The target was a bacterial winged helix-turn-helix transcriptional regulator.

Target sequence: MVVFMSFALDVDRVFAALADPTRRDIVRRAIDGEEGVAELAGHYPMSFAAVQKHIAVLERSGLVTKQRIGRRKVVRTNVEGLRVARRLLDRYEDLWRGRLNRMTDLITHTKERKK

Starting minibinder sequence: GISQEQKDLAFDVEESIIDHLYENAGEEDEKAVLKLMRELEKKRKKNEMTLEIFRKFKKAIIKLLKKMKIKEYNMYVNYLNEVEQMLKEAQ

Predicted complex (target, then binder):
């Protein structure tokens, strides 16, 4: 069982945050966790304020955090935020698999009765 | 009035520039940068952001950018001016 660091882990916020290609790219880059905000902003053709807004959305969703490593403050992807999204999608797939299993059982049971 | 999203952006921009100063601070500048960092953190905890507060930190940040000869000086001043204008229009 996964224990969420609960403060901002909201499924709606996670999916809303991932629904933007710039924010997905920030999440990808932040997996390495070596860049601060200024360095991240350098990768995008938008204002520093616009990148800050994207990072704020990601922070509120729990997908990234800012961490101090020595004197550096870096943006790092929080894998627990990604797991929130994964668990919802896995739940949908599990429900779908359960429907297939029930259909398979019904077909097998029907064939046995028709003999 | 200044929205919560505008206050957060103002804190985020000034915090990010102060973080860059701290990363690059030698022993002669470290104490001044840490003091500024702690002062901004106190304002953030109380959610106290106004145009006047932003301008106070902007002035202190610019003084340190000049003293430390930060090569991104013009870029950071432009960022600070952008946010200042936003706050000015909001109040």
């Amino acid at each position: 069982m996964v224990v969420f660091m609960s403060f901002a882990l909201d499924v709606d916020r996670v999916f809303a945050a991932l629904a933007d290609p710039t924010r997905r790219d920030i999440v990808r880059r932040a997996i390495d966790g070596e860049e601060g905000v200024a360095e991240l902003a350098g990768h995008y053709p938008m204002s520093f304020a616009a990148v800050q807004k994207h990072i704020a959305v990601l922070e509120r969703s729990g997908l990234v955090t800012k961490q101090r490593i020595g004197r550096r403050k870096v943006v790092r992807t929080n894998v627990e935020g990604l797991r929130v999204a994964r668990r919802l999608l896995d739940r949908y797939e599990d429900l779908w698999r359960g429907r297939l299993n029930r259909m398979t059982d019904l077909i097998t049971h029907t064939k046995e009765r028709k003999k | 009035g200044i929205s919560q999203e505008q206050k957060d952006l103002a804190f985020d921009v000034e915090e990010s520039i102060i973080d860059h100063l701290y990363e690059n601070a030698g022993e002669e500048d470290e104490k001044a940068v840490l003091k500024l960092m702690r002062e901004l953190e106190k304002k953030r905890k109380k959610n106290e952001m106004t145009l006047e507060i932003f301008r106070k930190f902007k002035k202190a940040i610019i003084k340190l950018l000049k003293k430390m000869k930060i090569k991104e000086y013009n870029m950071y001043v432009n960022y600070l001016n952008e946010v200042e204008q936003m706050l000015k229009e909001a109040q």

All structures and binding effects were computed rather than measured, and may be mistaken.

In the starting binder, the first template, Lys46Gly/Tyr76Phe/Asn81Glu replaced a helix 4 tyrosine that grazed target Ala38 and two residues without stable target contacts. The mutant was predicted to benefit binding and became the template. Phe76 packed against Ala38, perhaps because a ring without a hydroxyl better suited that nonpolar side chain. Binder Leu9 moved from target Lys53 to Phe48, while binder His20 gained a hydrogen bond to target Glu39 and binder Ser16 lost one to target Gln52. No single replacement could be credited.

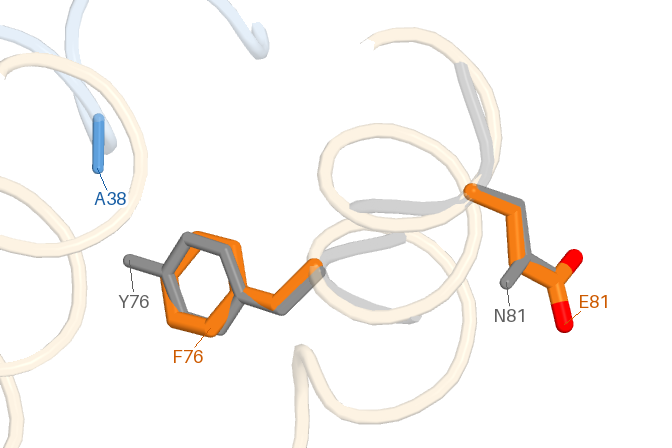
Tyr76Phe and Asn81Glu with target Ala38, showing old side chains in gray, new ones in orange and target residues in blue. Dashes in these pictures mark polar contacts in a single prediction; only those that persist from model to model count as bonds in the text.

Glu15Trp/Glu30Ser/Tyr79Phe replaced two glutamates that formed salt bridges with target Lys73 and Arg71, respectively, and a tyrosine resting on target Ala41 and Phe48. The computed verdict was a greatly impaired binder. No reliable pose emerged, possibly because two charge pairs were removed at once.

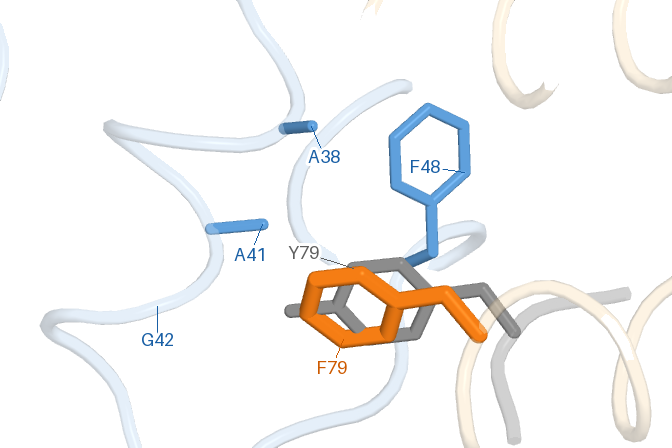
Tyr79Phe with target Ala38, Ala41, Gly42 and Phe48.

Asn24Lys changed a helix 1 residue with no lasting target contact. The mutant was predicted to bind better and became the template. Lys24 made no stable contact either, so the contacts did not explain the gain.

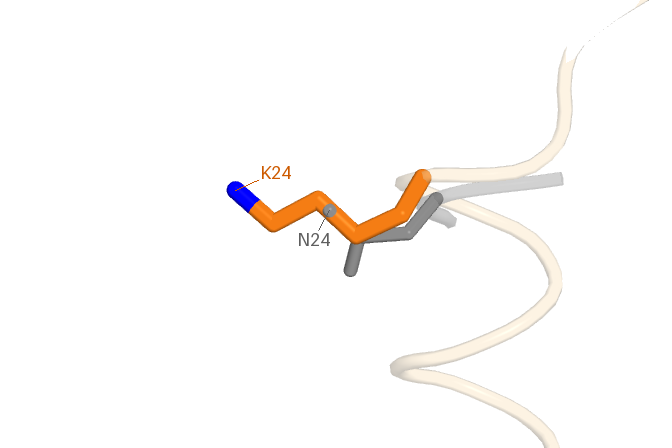
Asn24Lys, with no target residue close enough to draw.

Asp29Asn removed a charge from helix 2, at a position that did not engage the target. In the modelled complex it seemed no different as a binder, and the template was kept. Asn29 also stayed clear of the target, suggesting that this charge mattered little.

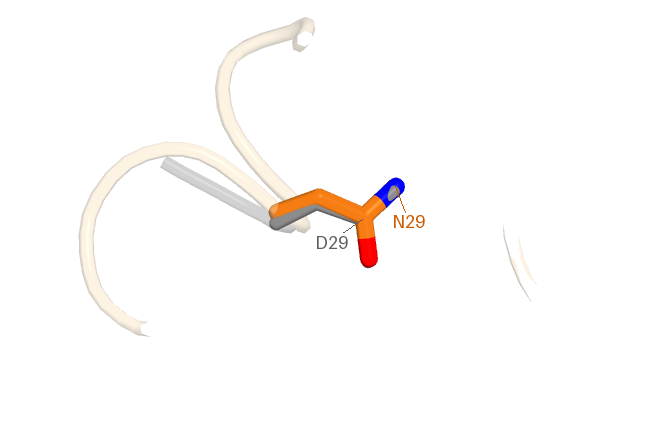
Asp29Asn, with no target residue nearby.

Ser16Gln/Glu23Lys/Glu30Gly altered a serine lying against target Ala38 and Phe48 and the glutamates paired with target Arg72 and Arg71. It was predicted to be a much weaker binder than the template. It could not be placed reliably, and either lost salt bridges or crowding at position 16 may have contributed.

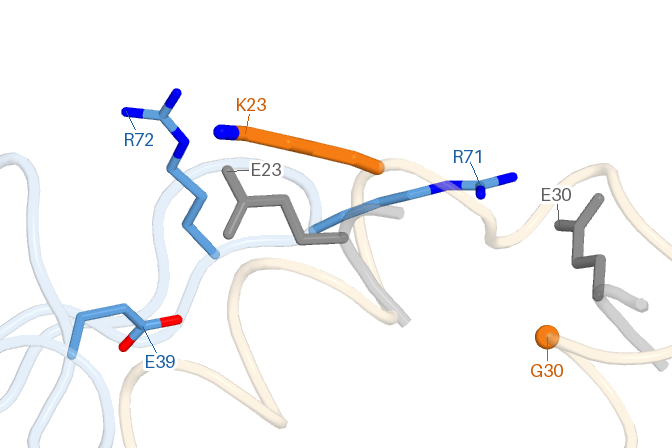
Glu23Lys and Glu30Gly overlaid on the template pose, with target Glu39, Arg71 and Arg72.

Ala25Asp/Glu30Tyr/Met75Tyr replaced a methionine touching target Gly42 and two residues that held target Arg71, Ala25 by a backbone hydrogen bond and Glu30 by a salt bridge. The predicted advantage lay heavily with the template. No dependable complex was obtained, plausibly because the site around Arg71 was disrupted.

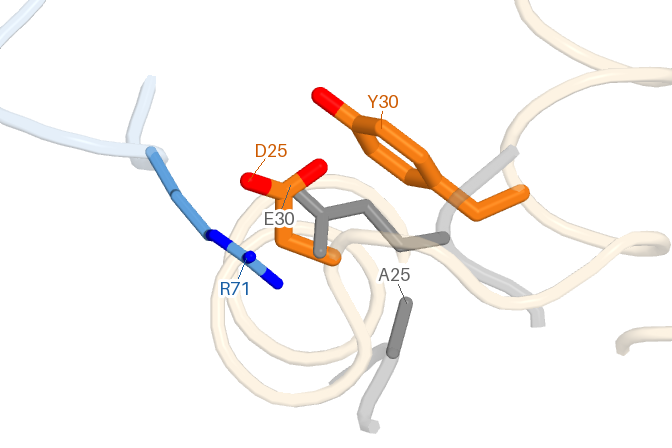
Glu30Tyr and Ala25Asp overlaid on the template pose, with target Arg71.

Glu15Phe/Glu30Gln/Glu82Ile changed the partners of target Lys73 and Arg71, along with a helix 4 glutamate hydrogen-bonded to target Ser47 and the Phe48 backbone. The combination was expected to be highly detrimental to binding. Its pose was uncertain, and losing three acidic groups probably suited this basic surface poorly.

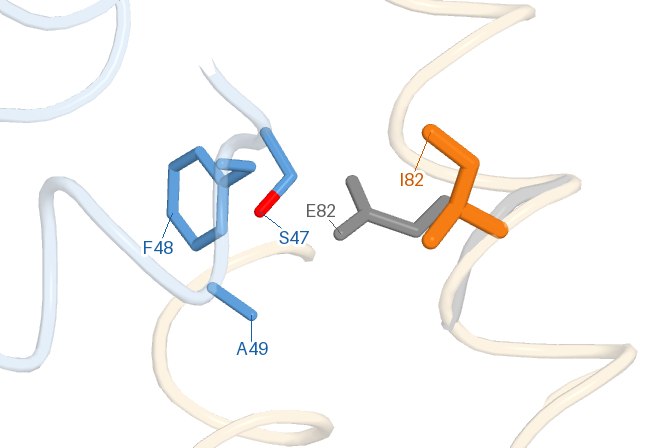
Glu82Ile overlaid on the template pose, with target Ser47, Phe48 and Ala49.

Asn47Gly removed a binder loop side chain that had no persistent target contact. The prediction was a severely impaired binder, with no well-defined pose. Contacts offered no explanation, although glycine may have loosened the loop.

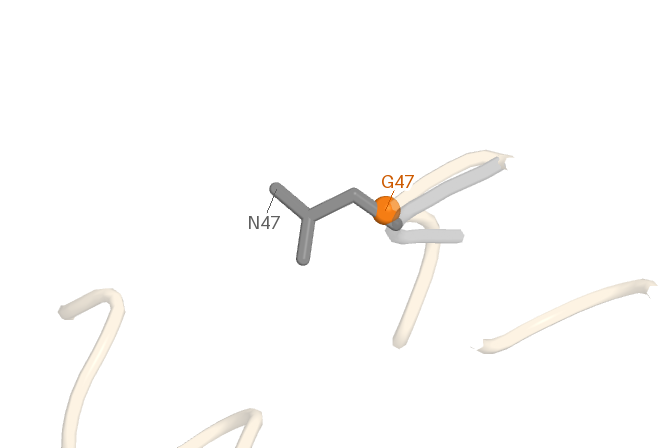
Asn47Gly overlaid on the template pose, with no target residue nearby.

Gly46Ala added a methyl group in binder helix 2, away from the interface. The mutant was predicted to bind far worse than the template and had no trustworthy placement. Any cause was presumably indirect, and glycine was not strictly required, since the starting design had docked with lysine there.

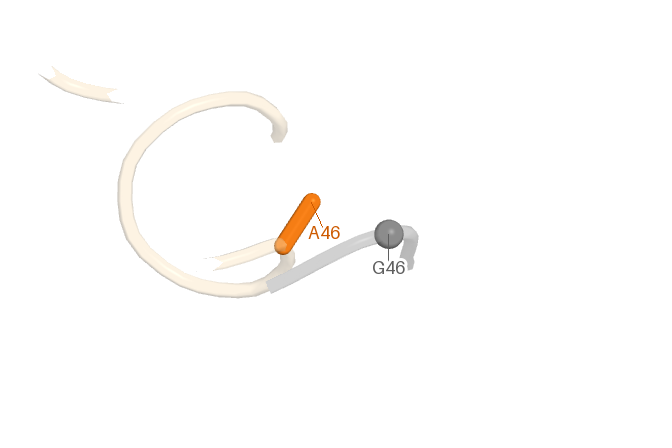
Gly46Ala overlaid on the template pose, with no target residue in range.

Tyr22Asp/Glu30Ser/Tyr79Phe replaced two residues packed against target Arg71 and removed the Tyr79 hydroxyl, the likely source of a hydrogen bond to the target Gly42 backbone. Modelled with the target, it appeared a much weaker binder. Its pose was unresolved, again consistent with a need to hold Arg71, although the replacements were not separated.

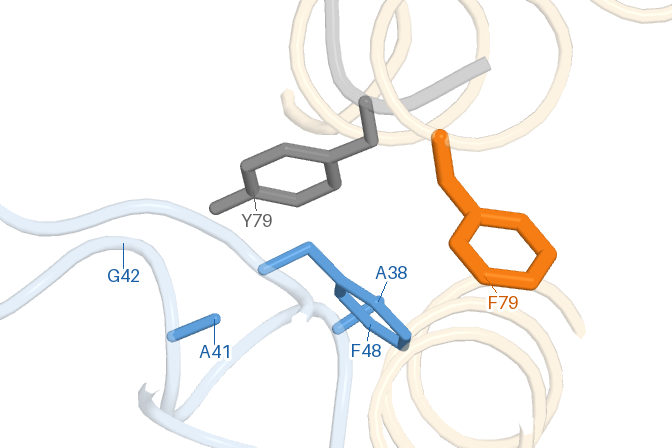
Tyr79Phe overlaid on the template pose, with target Ala38, Ala41, Gly42 and Phe48.

Glu23Arg reversed a helix 1 charge that paired with target Arg72 but also lay near target Glu39. The mutant was computed to be a far weaker binder, and no reliable complex formed. As with the earlier lysine here, a positive charge facing Arg72 probably cost more than relieving repulsion from Glu39 could repay.

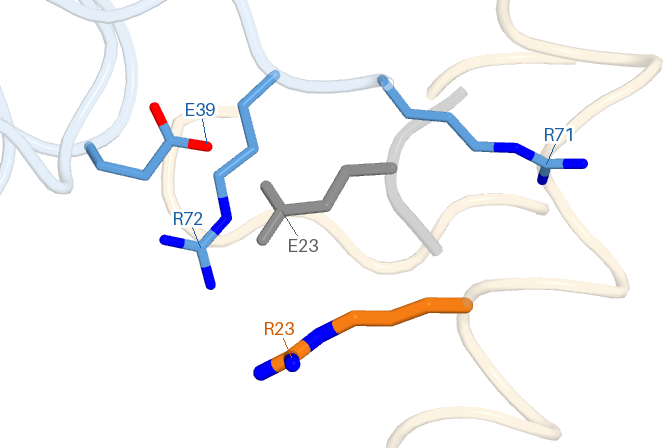
Glu23Arg overlaid on the template pose, with target Glu39, Arg71 and Arg72.

Lys24Glu reversed the neighbouring charge, which had no stable target partner. Predicted binding strongly favored the template. Glu24 found no partner either, but the pose shifted, and binder Leu9 left target Phe48 and Gln52 for Lys53. The order of lysine over asparagine over glutamate suggested an indirect charge effect, perhaps within this acidic stretch of the binder.

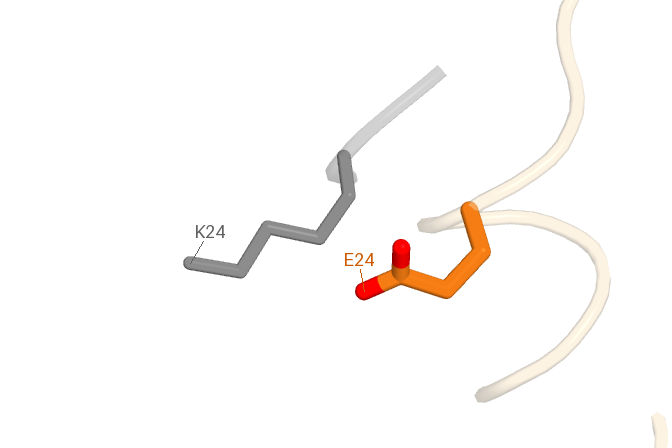
Lys24Glu, with no target residue close enough to draw.

Ser16Arg put a long, charged side chain where a small helix 1 residue met target Ala38 and Phe48. It was predicted to be very harmful to binding, and its placement was uncertain. Together with the earlier glutamine mutant, this suggested that the site had little room to spare.

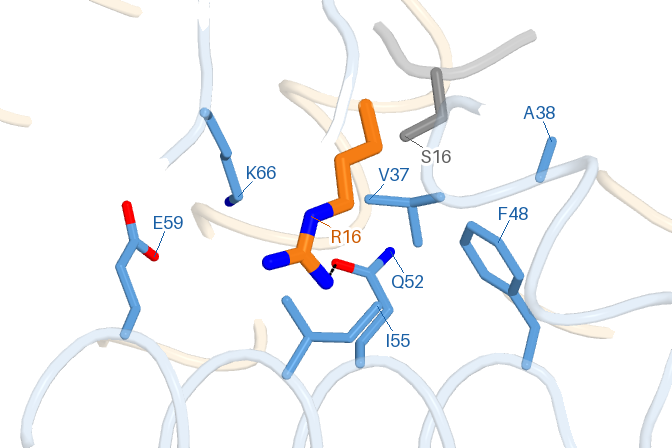
Ser16Arg with target Val37, Ala38, Phe48, Gln52, Ile55, Glu59 and Lys66.

Glu15Tyr exchanged the helix 1 partner of target Lys73 for an aromatic residue. The modelled result was a greatly impaired binder. Tyr15 made no lasting contact, pointing to the lost salt bridge, which the tryptophan and phenylalanine mutants would also have lacked.

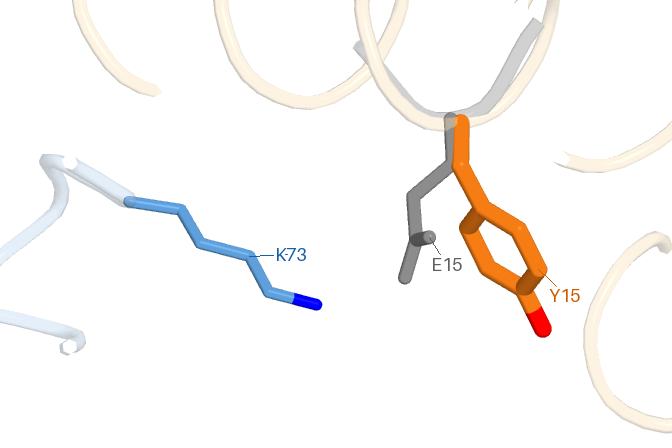
Glu15Tyr with target Lys73.

Ala25Glu enlarged the loop residue whose backbone bonded to target Arg71. The mutant was expected to bind much worse and gave no dependable pose. Although an acid might seem to suit arginine, glutamate, like the earlier aspartate, may have disturbed the loop or repelled binder Glu30.

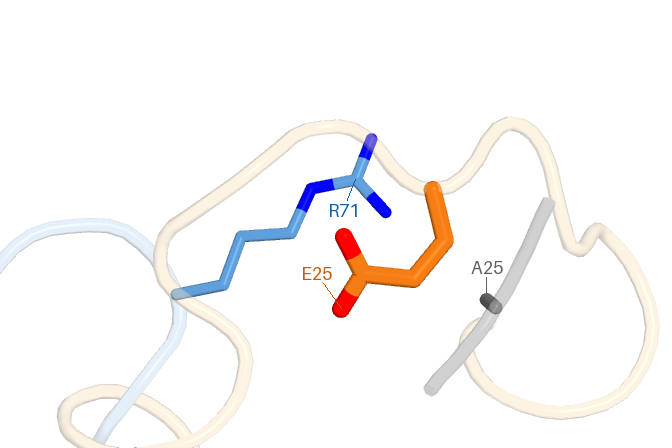
Ala25Glu overlaid on the template pose, with target Arg71.

Glu82Asn shortened and neutralized the side chain bonded to target Ser47 and the Phe48 backbone. In the model it seemed a far weaker binder, without a settled pose. Asparagine, like isoleucine before it, probably lacked the reach and charge to engage the start of that target helix, where backbone amides attract a carboxylate.

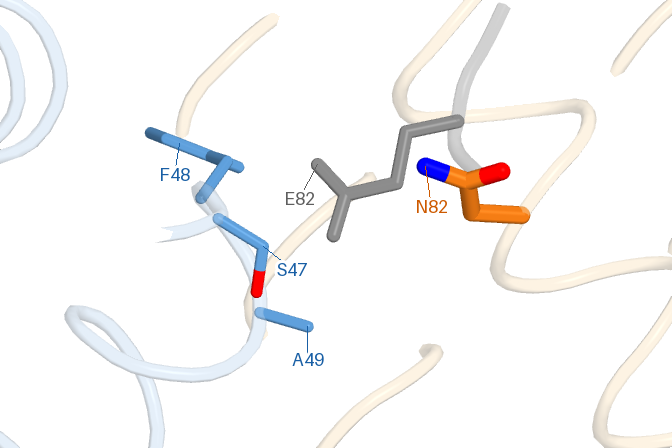
Glu82Asn with target Ser47, Phe48 and Ala49.

Tyr79Gly removed the helix 4 side chain that lay on target Ala41 and Phe48 and bonded to the Gly42 backbone. The mutant was predicted to be a much stronger binder and became the template. Gly79 only brushed target Phe48 and Ala49. Binder Leu9 moved from those residues to target Lys53, while binder Asp12 now bonded to target Gln52 through its backbone and approached the like-charged Glu59. Binder Met75 and Phe76 both packed against Phe48, suggesting that the ring, retained in the Tyr79Phe mutants, had obstructed a closer fit.

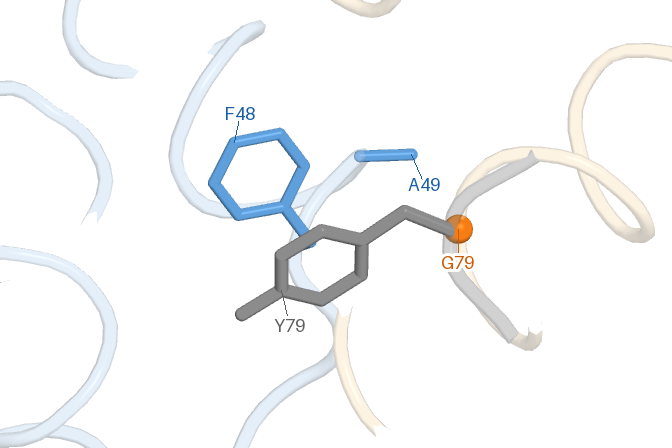
Tyr79Gly with target Phe48 and Ala49, the previous binder overlaid on the new pose.

The best design carried Asn24Lys/Lys46Gly/Tyr76Phe/Tyr79Gly/Asn81Glu. It had a confidently modelled interface and was predicted to bind far better than the starting design.

Final sequence: GISQEQKDLAFDVEESIIDHLYEKAGEEDEKAVLKLMRELEKKRKGNEMTLEIFRKFKKAIIKLLKKMKIKEYNMFVNGLEEVEQMLKEAQ

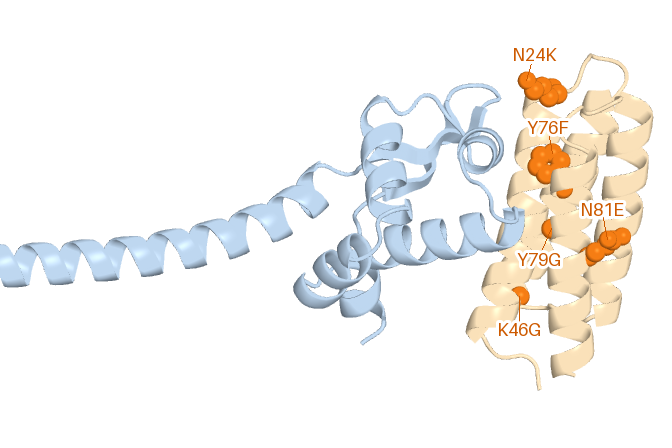
The final complex, with the target in pale blue, the binder in pale orange and side chains that differ from the start as orange spheres.

The predictions favored a close-fitting, largely nonpolar surface around target Phe48 and Ala38, supplied by binder Val13, Ile17, Met75 and Phe76, with small residues at positions 16 and 79. Beside it, binder Leu9, Asp12 and Ser16 engaged target Gln52, and the long acidic Glu82 bonded to target Ser47.

They also favored acids facing the target's basic residues: binder Asp19 at Arg68 and Lys73, Glu23 at Arg72, and Glu30 at Arg71, which the backbones of binder Tyr22 and Ala25 also held. Glu30 was never replaced alone, so its importance remained an inference. Binder Glu15 and Glu23 appeared worth keeping, although their salt bridges were not evident in the final model.

Away from the interface, binder Lys24, Gly46 and Asn47 were preferred. The binder changes to avoid were aromatics at position 15, bulk at 16 or 79, positive charge at 23, acids at 24 or 25, and shorter, neutral side chains at 82.